# Designing a minibinder against a pyridoxamine 5'-phosphate oxidase domain

The surface covered by the binder combined strands, loops and helices, with positively charged and polar side chains lying beside leucines and aromatic rings. It belonged to a pyridoxamine 5'-phosphate oxidase N-terminal domain-containing protein from Chloroflexota.

Target sequence: MTSQLSDWARQFLHELHYAVLSTLNPDGSAQLTTMWYVLGDDATIIMSTLTHVRKVKNLRRDARIAICVPDGNRYVSLSGQASICEEQSRVRRDIEQLVQRYVPDEAARPQTVELLFGQGRVSLHFTPEKVTEFSL

Starting binder, 91 residues: MLKEFLLKVIDVMIERSKDEEEKEMLKAVREFVEKYAKPNESYDELIKKAEELIKENPNDEEIRKAAEGLIKFFEDDKAEEISLFVVVHLL

Co-folded model of the target and the binder:
Amino acid sequence: MTSQLSDWARQFLHELHYAVLSTLNPDGSAQLTTMWYVLGDDATIIMSTLTHVRKVKNLRRDARIAICVPDGNRYVSLSGQASICEEQSRVRRDIEQLVQRYVPDEAARPQTVELLFGQGRVSLHFTPEKVTEFSL
Amino acid sequence: MLKEFLLKVIDVMIERSKDEEEKEMLKAVREFVEKYAKPNESYDELIKKAEELIKENPNDEEIRKAAEGLIKFFEDDKAEEISLFVVVHLL
Repeated sequence: MTSQLSDWARQFLHELHYAVLSTLNPDGSAQLTTMWYVLGDDATIIMSTLTHVRKVKNLRRDARIAICVPDGNRYVSLSGQASICEEQSRVRRDIEQLVQRYVPDEAARPQTVELLFGQGRVSLHFTPEKVTEFSL
Repeated sequence: MLKEFLLKVIDVMIERSKDEEEKEMLKAVREFVEKYAKPNESYDELIKKAEELIKENPNDEEIRKAAEGLIKFFEDDKAEEISLFVVVHLL
């Protein structure tokens, strides 16, 4: 169990926010992109992305991963080691969770899952090893 | 469905680009997708097709530029970000 996530941080991460993902470029600099995420029941951070993008190439070379989830003056930052999941049944289930969370029109969700899955995606997973939280 | 969605993503990127070189590359990528993509072909399959066309046509500048543009398009994280925008706001 990840005892590092406070009740506040868990609740904050369950609110509808977007993450800023950090991955490491070959020269050691950070690449920052925005991401959908979901916090799983086991405190794993789950994300989905296209297979060939730079963030995935970065993580295949160097698995160090971080997200910052901001909301005004409040935020949670999480870091750890990424696993890239290519198992199609899990990739699909992860897309379903993300679509449920981020696509407000329930009628559009099944088609959206099919579109995103059909693109060719991977899942990015990590369990937080370091947690920073800030709330005023 | 995938081909139509990809064309829509490309069109949004063309409309929003402020770089004429980028626009020209995206237009070439759009023409490639129109010509070579099957309606429900995955992006992985389309990338492989582009790679094969480059190998099979080493002296055809139009094929090479369009196919290389497509590969570069899918390596650019903007393609992912715009895909999500289209999903939420335009579908």

At the start, binder helix 5 ran past target K55, R121 and W36, helix 3 met target H52 and Q119, and helix 1 rested against target L115 and G118. Each round mutated the working design, meaning the best one so far. However plausible, the structures and binding effects described here were computed, not measured.

Round 1. S42N changed a binder loop residue that grazed target G118 and Q119. E80R replaced a helix 5 glutamate that lay against target T49 and L50, hydrogen-bonded to the L50 backbone and formed a salt bridge with R121. The variant ranked far worse and had no reliable pose. Repulsion from target R121 was a likely cause, although S42N could have contributed.

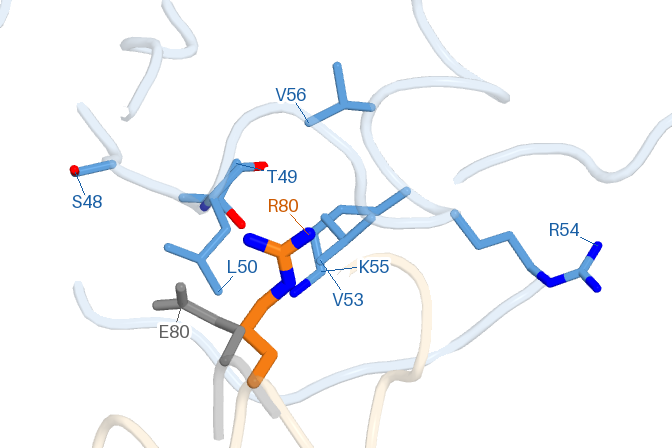
E80R overlaid on the earlier pose near target T49, L50 and K55, with the old side chain gray, the new one orange and target residues blue. Only one of the repeated predictions is pictured each time, with dashes for its possible hydrogen bonds; the text goes by what most predictions agree on, which may be fewer bonds.

Round 2. D77I and E80L made two helix 5 acids hydrophobic. Binder E80 had paired with target R121, while binder D77 touched target T33, paired with K55 and hydrogen-bonded to Q31 and the backbone of R54 and K55. Predicted affinity fell sharply, and the binder could not be placed confidently, probably because hydrocarbon side chains could replace none of those polar bonds.

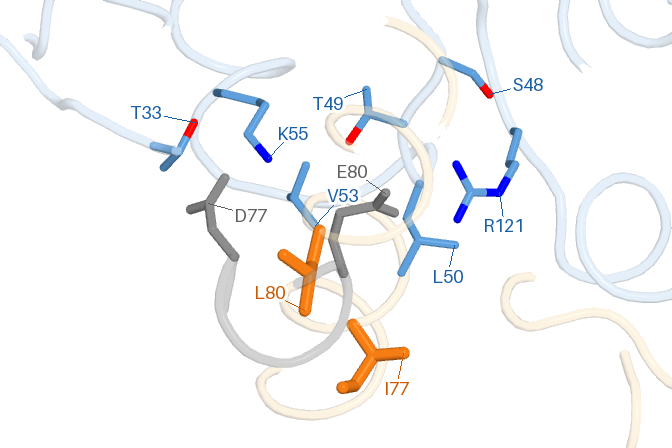
D77I and E80L overlaid on the earlier pose near target T33, L50, K55 and R121.

Round 3. E80K alone replaced the binder's salt-bridge partner for target R121. It ranked far worse, with no dependable pose. A positive residue here was therefore enough to do the damage, presumably by repelling target K55 and R121.

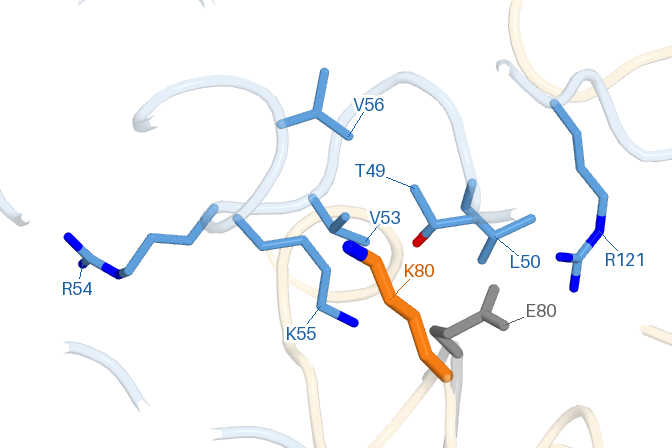
E80K superimposed on the earlier pose beside target L50, K55 and R121.

Round 4. L2Y enlarged a helix 1 residue touching target G118 and Q119, and D77L removed the acid bonded to target Q31 and K55. Predicted affinity dropped steeply, leaving the pose uncertain. The loss of aspartate's hydrogen bonds offered one explanation, but neither mutation was tested alone.

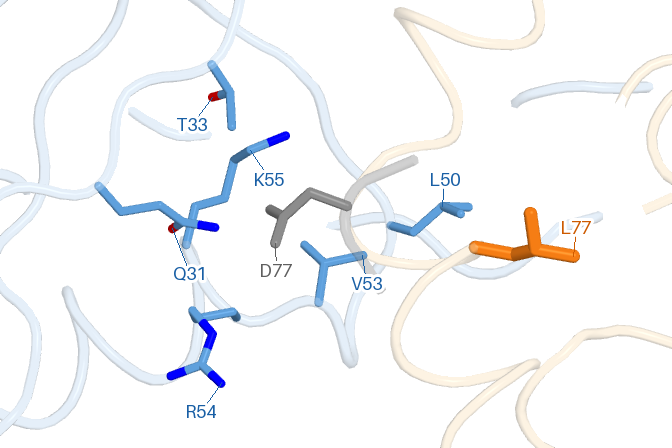
D77L overlaid on the earlier pose near target Q31, R54 and K55.

Round 5. D77Y put a ring in place of the same acid, while S83Q lengthened a helix 5 residue hydrogen-bonded to target Q119. The ranking was essentially unchanged, so the starting binder remained the working design. Binder Y77 leaned on target L50 and V53, binder Q83 kept the bond to target Q119, and binder F74 reached target L50. New packing may have offset the lost polar bonds.

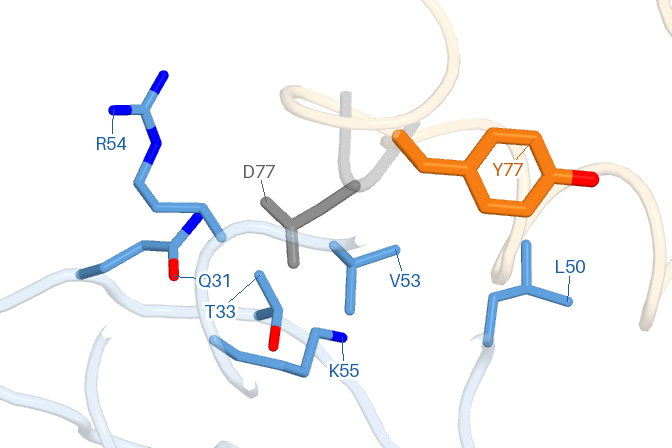
D77Y with target Q31, L50, V53 and K55.

Round 6. M1Y altered the binder's first residue, which touched target Q111, and L84A shortened a helix 5 side chain resting on target W36. The pair ranked worse. The tyrosine moved to target L115 and the alanine still met W36, though its methyl group probably covered less of the ring.

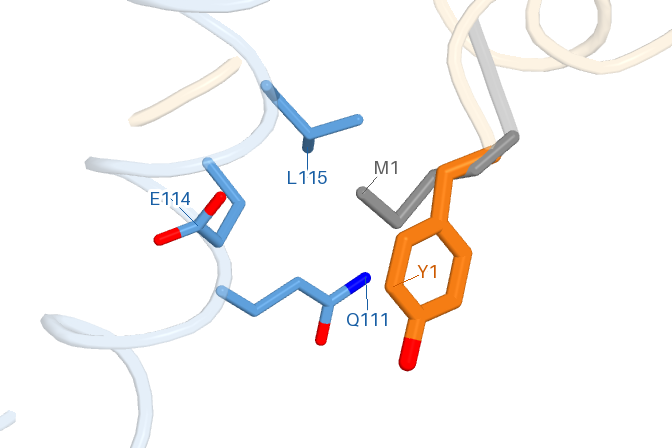
M1Y with target Q111, E114 and L115.

Round 7. D77N neutralized the acid paired with target K55, and V87I enlarged a helix 5 residue touching target T112. A large fall in predicted affinity followed, with no trustworthy pose. Asparagine, with a hydrogen-bond donor in place of one acceptor, may have suited the target backbone poorly, or isoleucine may have crowded the interface.

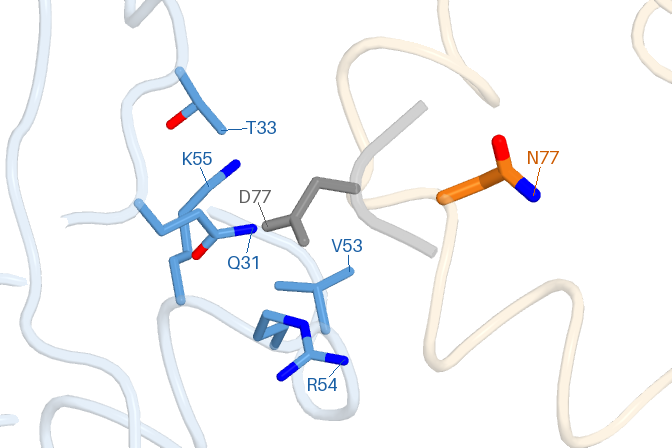
D77N superimposed on the earlier pose beside target Q31, R54 and K55.

Round 8. E80D shortened the acid contacting target T49, L50 and R121 by one carbon. Predicted affinity rose, and this became the working design. Binder D80 formed salt bridges with both target K55 and R121 and hydrogen-bonded to T49. The shorter chain apparently placed its charge better, outweighing losses elsewhere, including a hydrogen bond from binder Y43 to target Q119.

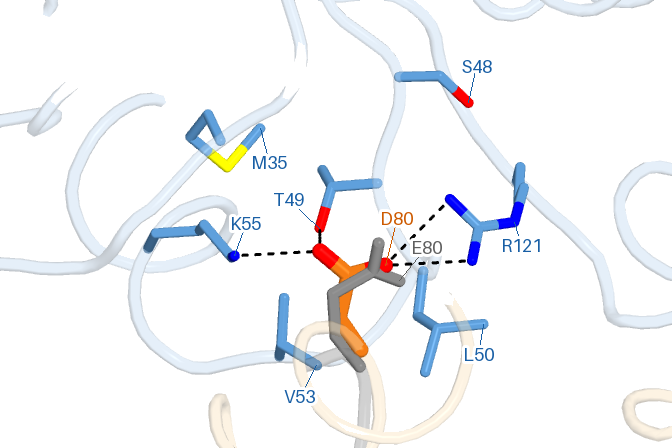
E80D among target T49, L50, K55 and R121.

Round 9. F5W enlarged the helix 1 ring lying against target L115 and Q119. It ranked far worse. Tryptophan kept both contacts and added target L116, while binder V87 lost touch with target W36. The extra bulk may have disturbed neighboring packing, but the contacts did not explain so large a fall.

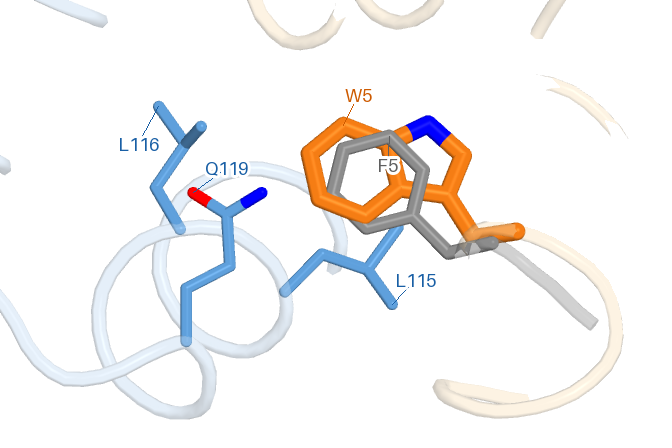
F5W beside target L115, L116 and Q119.

Round 10. F5E exchanged that same ring for an acid, and D44E lengthened a helix 3 residue hydrogen-bonded to target H52. Predicted affinity fell a long way. Binder E5 touched target L115 and bonded to Q119, while binder E44 retained the bond to target H52. Placing a charge against leucine plausibly cost more than the new bond returned, although D44E could have shared the blame.

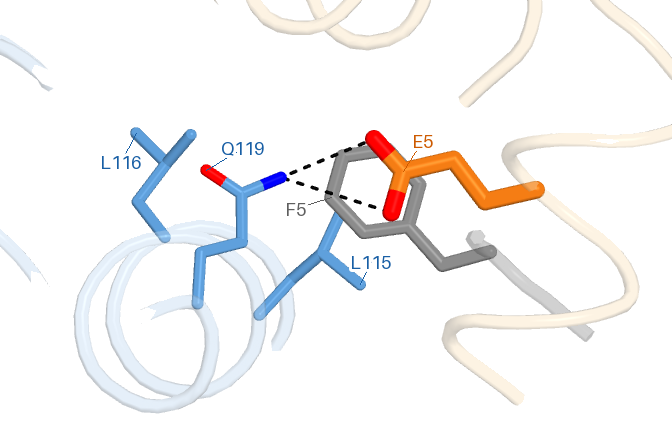
F5E with target L115, L116 and Q119.

Round 11. D80L removed the acid bridging target K55 and R121, and E81N changed its helix 5 neighbor, which touched target T33. This combination ranked worse. Leucine settled against target M35, T49 and L50, and asparagine only brushed target T34. Hydrophobic packing seemed an inadequate substitute for the salt bridges.

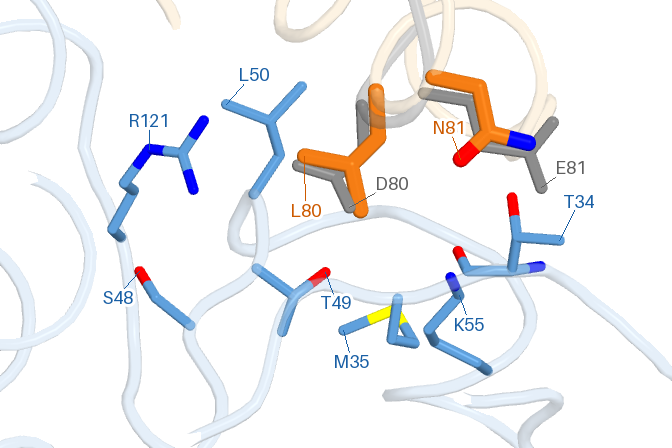
D80L and E81N near target T34, M35, K55 and R121.

Round 12. D44N neutralized the acid bonded to target H52, and D77I replaced the one bonded to target Q31 and the backbone of R54 and K55. Predicted affinity fell and the binder shifted. Binder N44 bonded to target T51, while binder I77 touched only target T33. Binder D80 also lost its packing against target T49 and L50, suggesting that the original acids had helped position it.

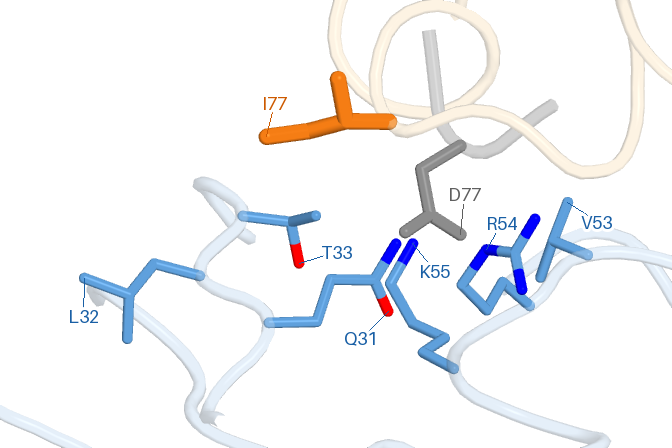
D77I among target Q31, T33, R54 and K55.

Round 13. E81Q turned the acid touching target T33 into an amide. Predicted affinity held about level, and the mutation was not kept. Glutamine hydrogen-bonded to target T34, including its backbone, so charge appeared dispensable at this position.

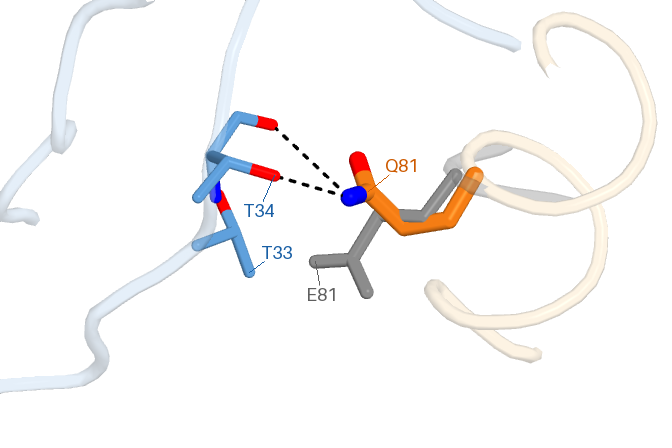
E81Q beside target T33 and T34.

Round 14. F5I replaced the ring against target L115 and Q119, while Y43F removed the hydroxyl from a helix 3 residue also touching Q119. The result ranked worse. Binder F43 met target L50 and Q119 and made a backbone hydrogen bond with the latter, but binder I5 had no lasting contact. Lost packing at position 5 was the likelier cause.

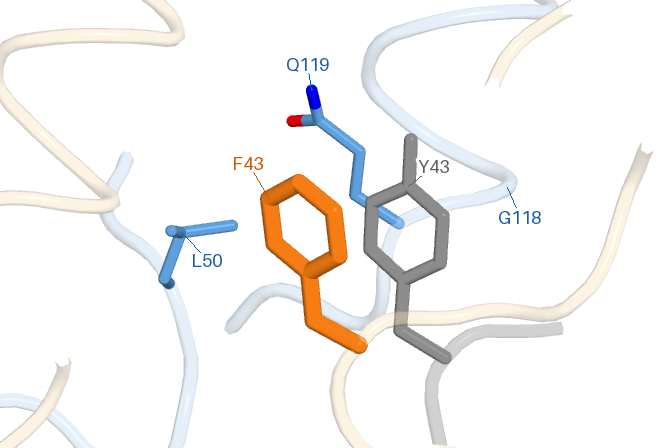
Y43F with target L50, G118 and Q119.

Round 15. A28I changed a helix 2 residue with no regular target contact, and L84R replaced the leucine against target W36 and L116. The variant ranked better, and both mutations entered the working design. Binder R84 still lay against target W36 and added hydrogen bonds to T34, including its backbone, while binder V88 reached target Y102. Since binder I28 made no persistent contact, arginine probably mattered more, though that was not isolated.

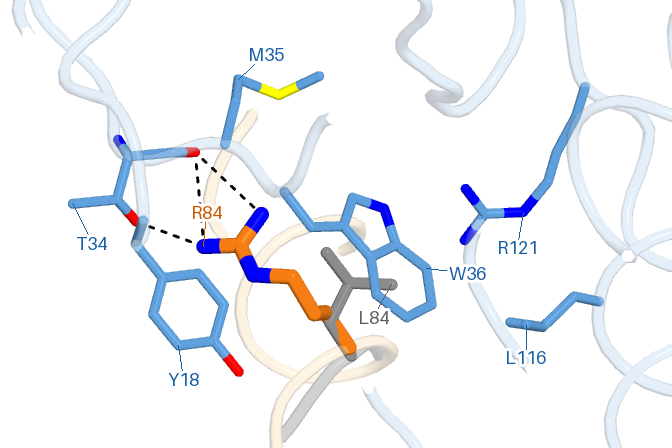
L84R among target T34, W36 and L116.

Round 16. L2V trimmed the residue touching target L115 and G118, and R84Y replaced the arginine engaging target T34 and W36. Predicted affinity rose, and both were carried forward. Binder V2 kept only target G118. Binder Y84 nestled against target Y18, M35 and W36, hydrogen-bonding to T34 and the backbone of T34 and M35. A ring with a polar tip seemed well matched to this mixed patch, although renewed bonds between binder Y43 and target Q119 may also have helped.

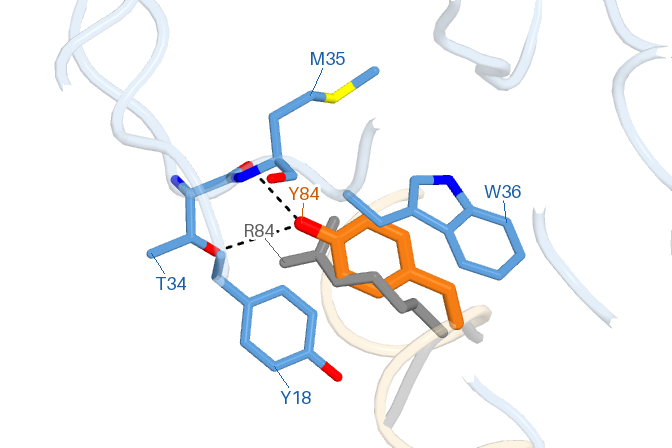
R84Y with target Y18, T34, M35 and W36.

Round 17. Y43F removed the hydroxyl from the tyrosine touching target L50 and bonded to Q119, while D80E lengthened the acid between target K55 and R121. Together they ranked far worse. Both salt bridges survived, but binder F43 lacked the side-chain bond to target Q119, and binder Y84 lost target Y18 and its bond to the T34 backbone. In keeping with round 8, the longer acid may have seated helix 5 less well.

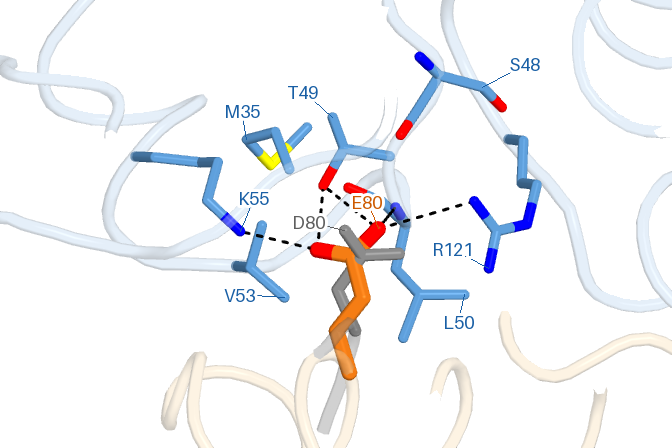
D80E among target T49, L50, K55 and R121.

The best design came from round 16 and ranked far better than the start, with a confidently predicted interface. Relative to the starting binder, it carried L2V, A28I, E80D and L84Y.

Final sequence: MVKEFLLKVIDVMIERSKDEEEKEMLKIVREFVEKYAKPNESYDELIKKAEELIKENPNDEEIRKAAEGLIKFFEDDKADEISYFVVVHLL

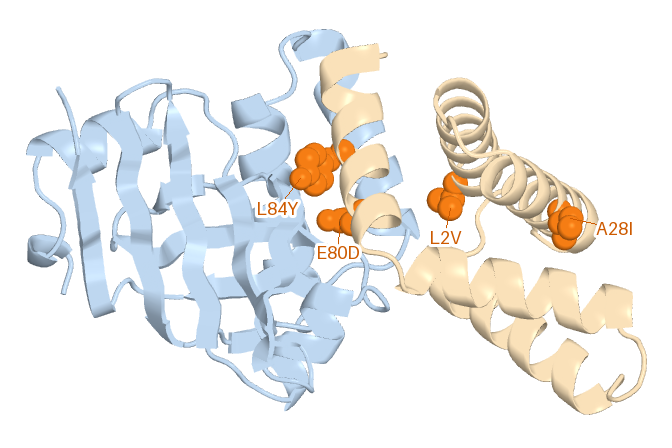
The whole final complex, with the target pale blue, the binder pale orange and side chains differing from the start as orange spheres.

The predictions favored an interface centered on binder helix 5, with a short acid at position 80 between target K55 and R121 and a tyrosine at 84 that both packed near target W36 and hydrogen-bonded to the backbone. Aspartate at binder position 77 suited target Q31 and the backbone of R54 and K55. Its replacements were always paired with other mutations, and only the tyrosine variant held level. On the flank, the favored design kept binder F5 against target L115, binder Y43 against target L50 and Q119, and binder D44 bonded to target H52.

The predictions most clearly disfavored positive charge at binder position 80 and tryptophan at 5, and ranked glutamate below aspartate at 80. Paired mutations also argued, less firmly, against leucine at 80, aliphatic residues or asparagine at 77, alanine at 84, glutamate or isoleucine at 5, and removal of the hydroxyl at 43.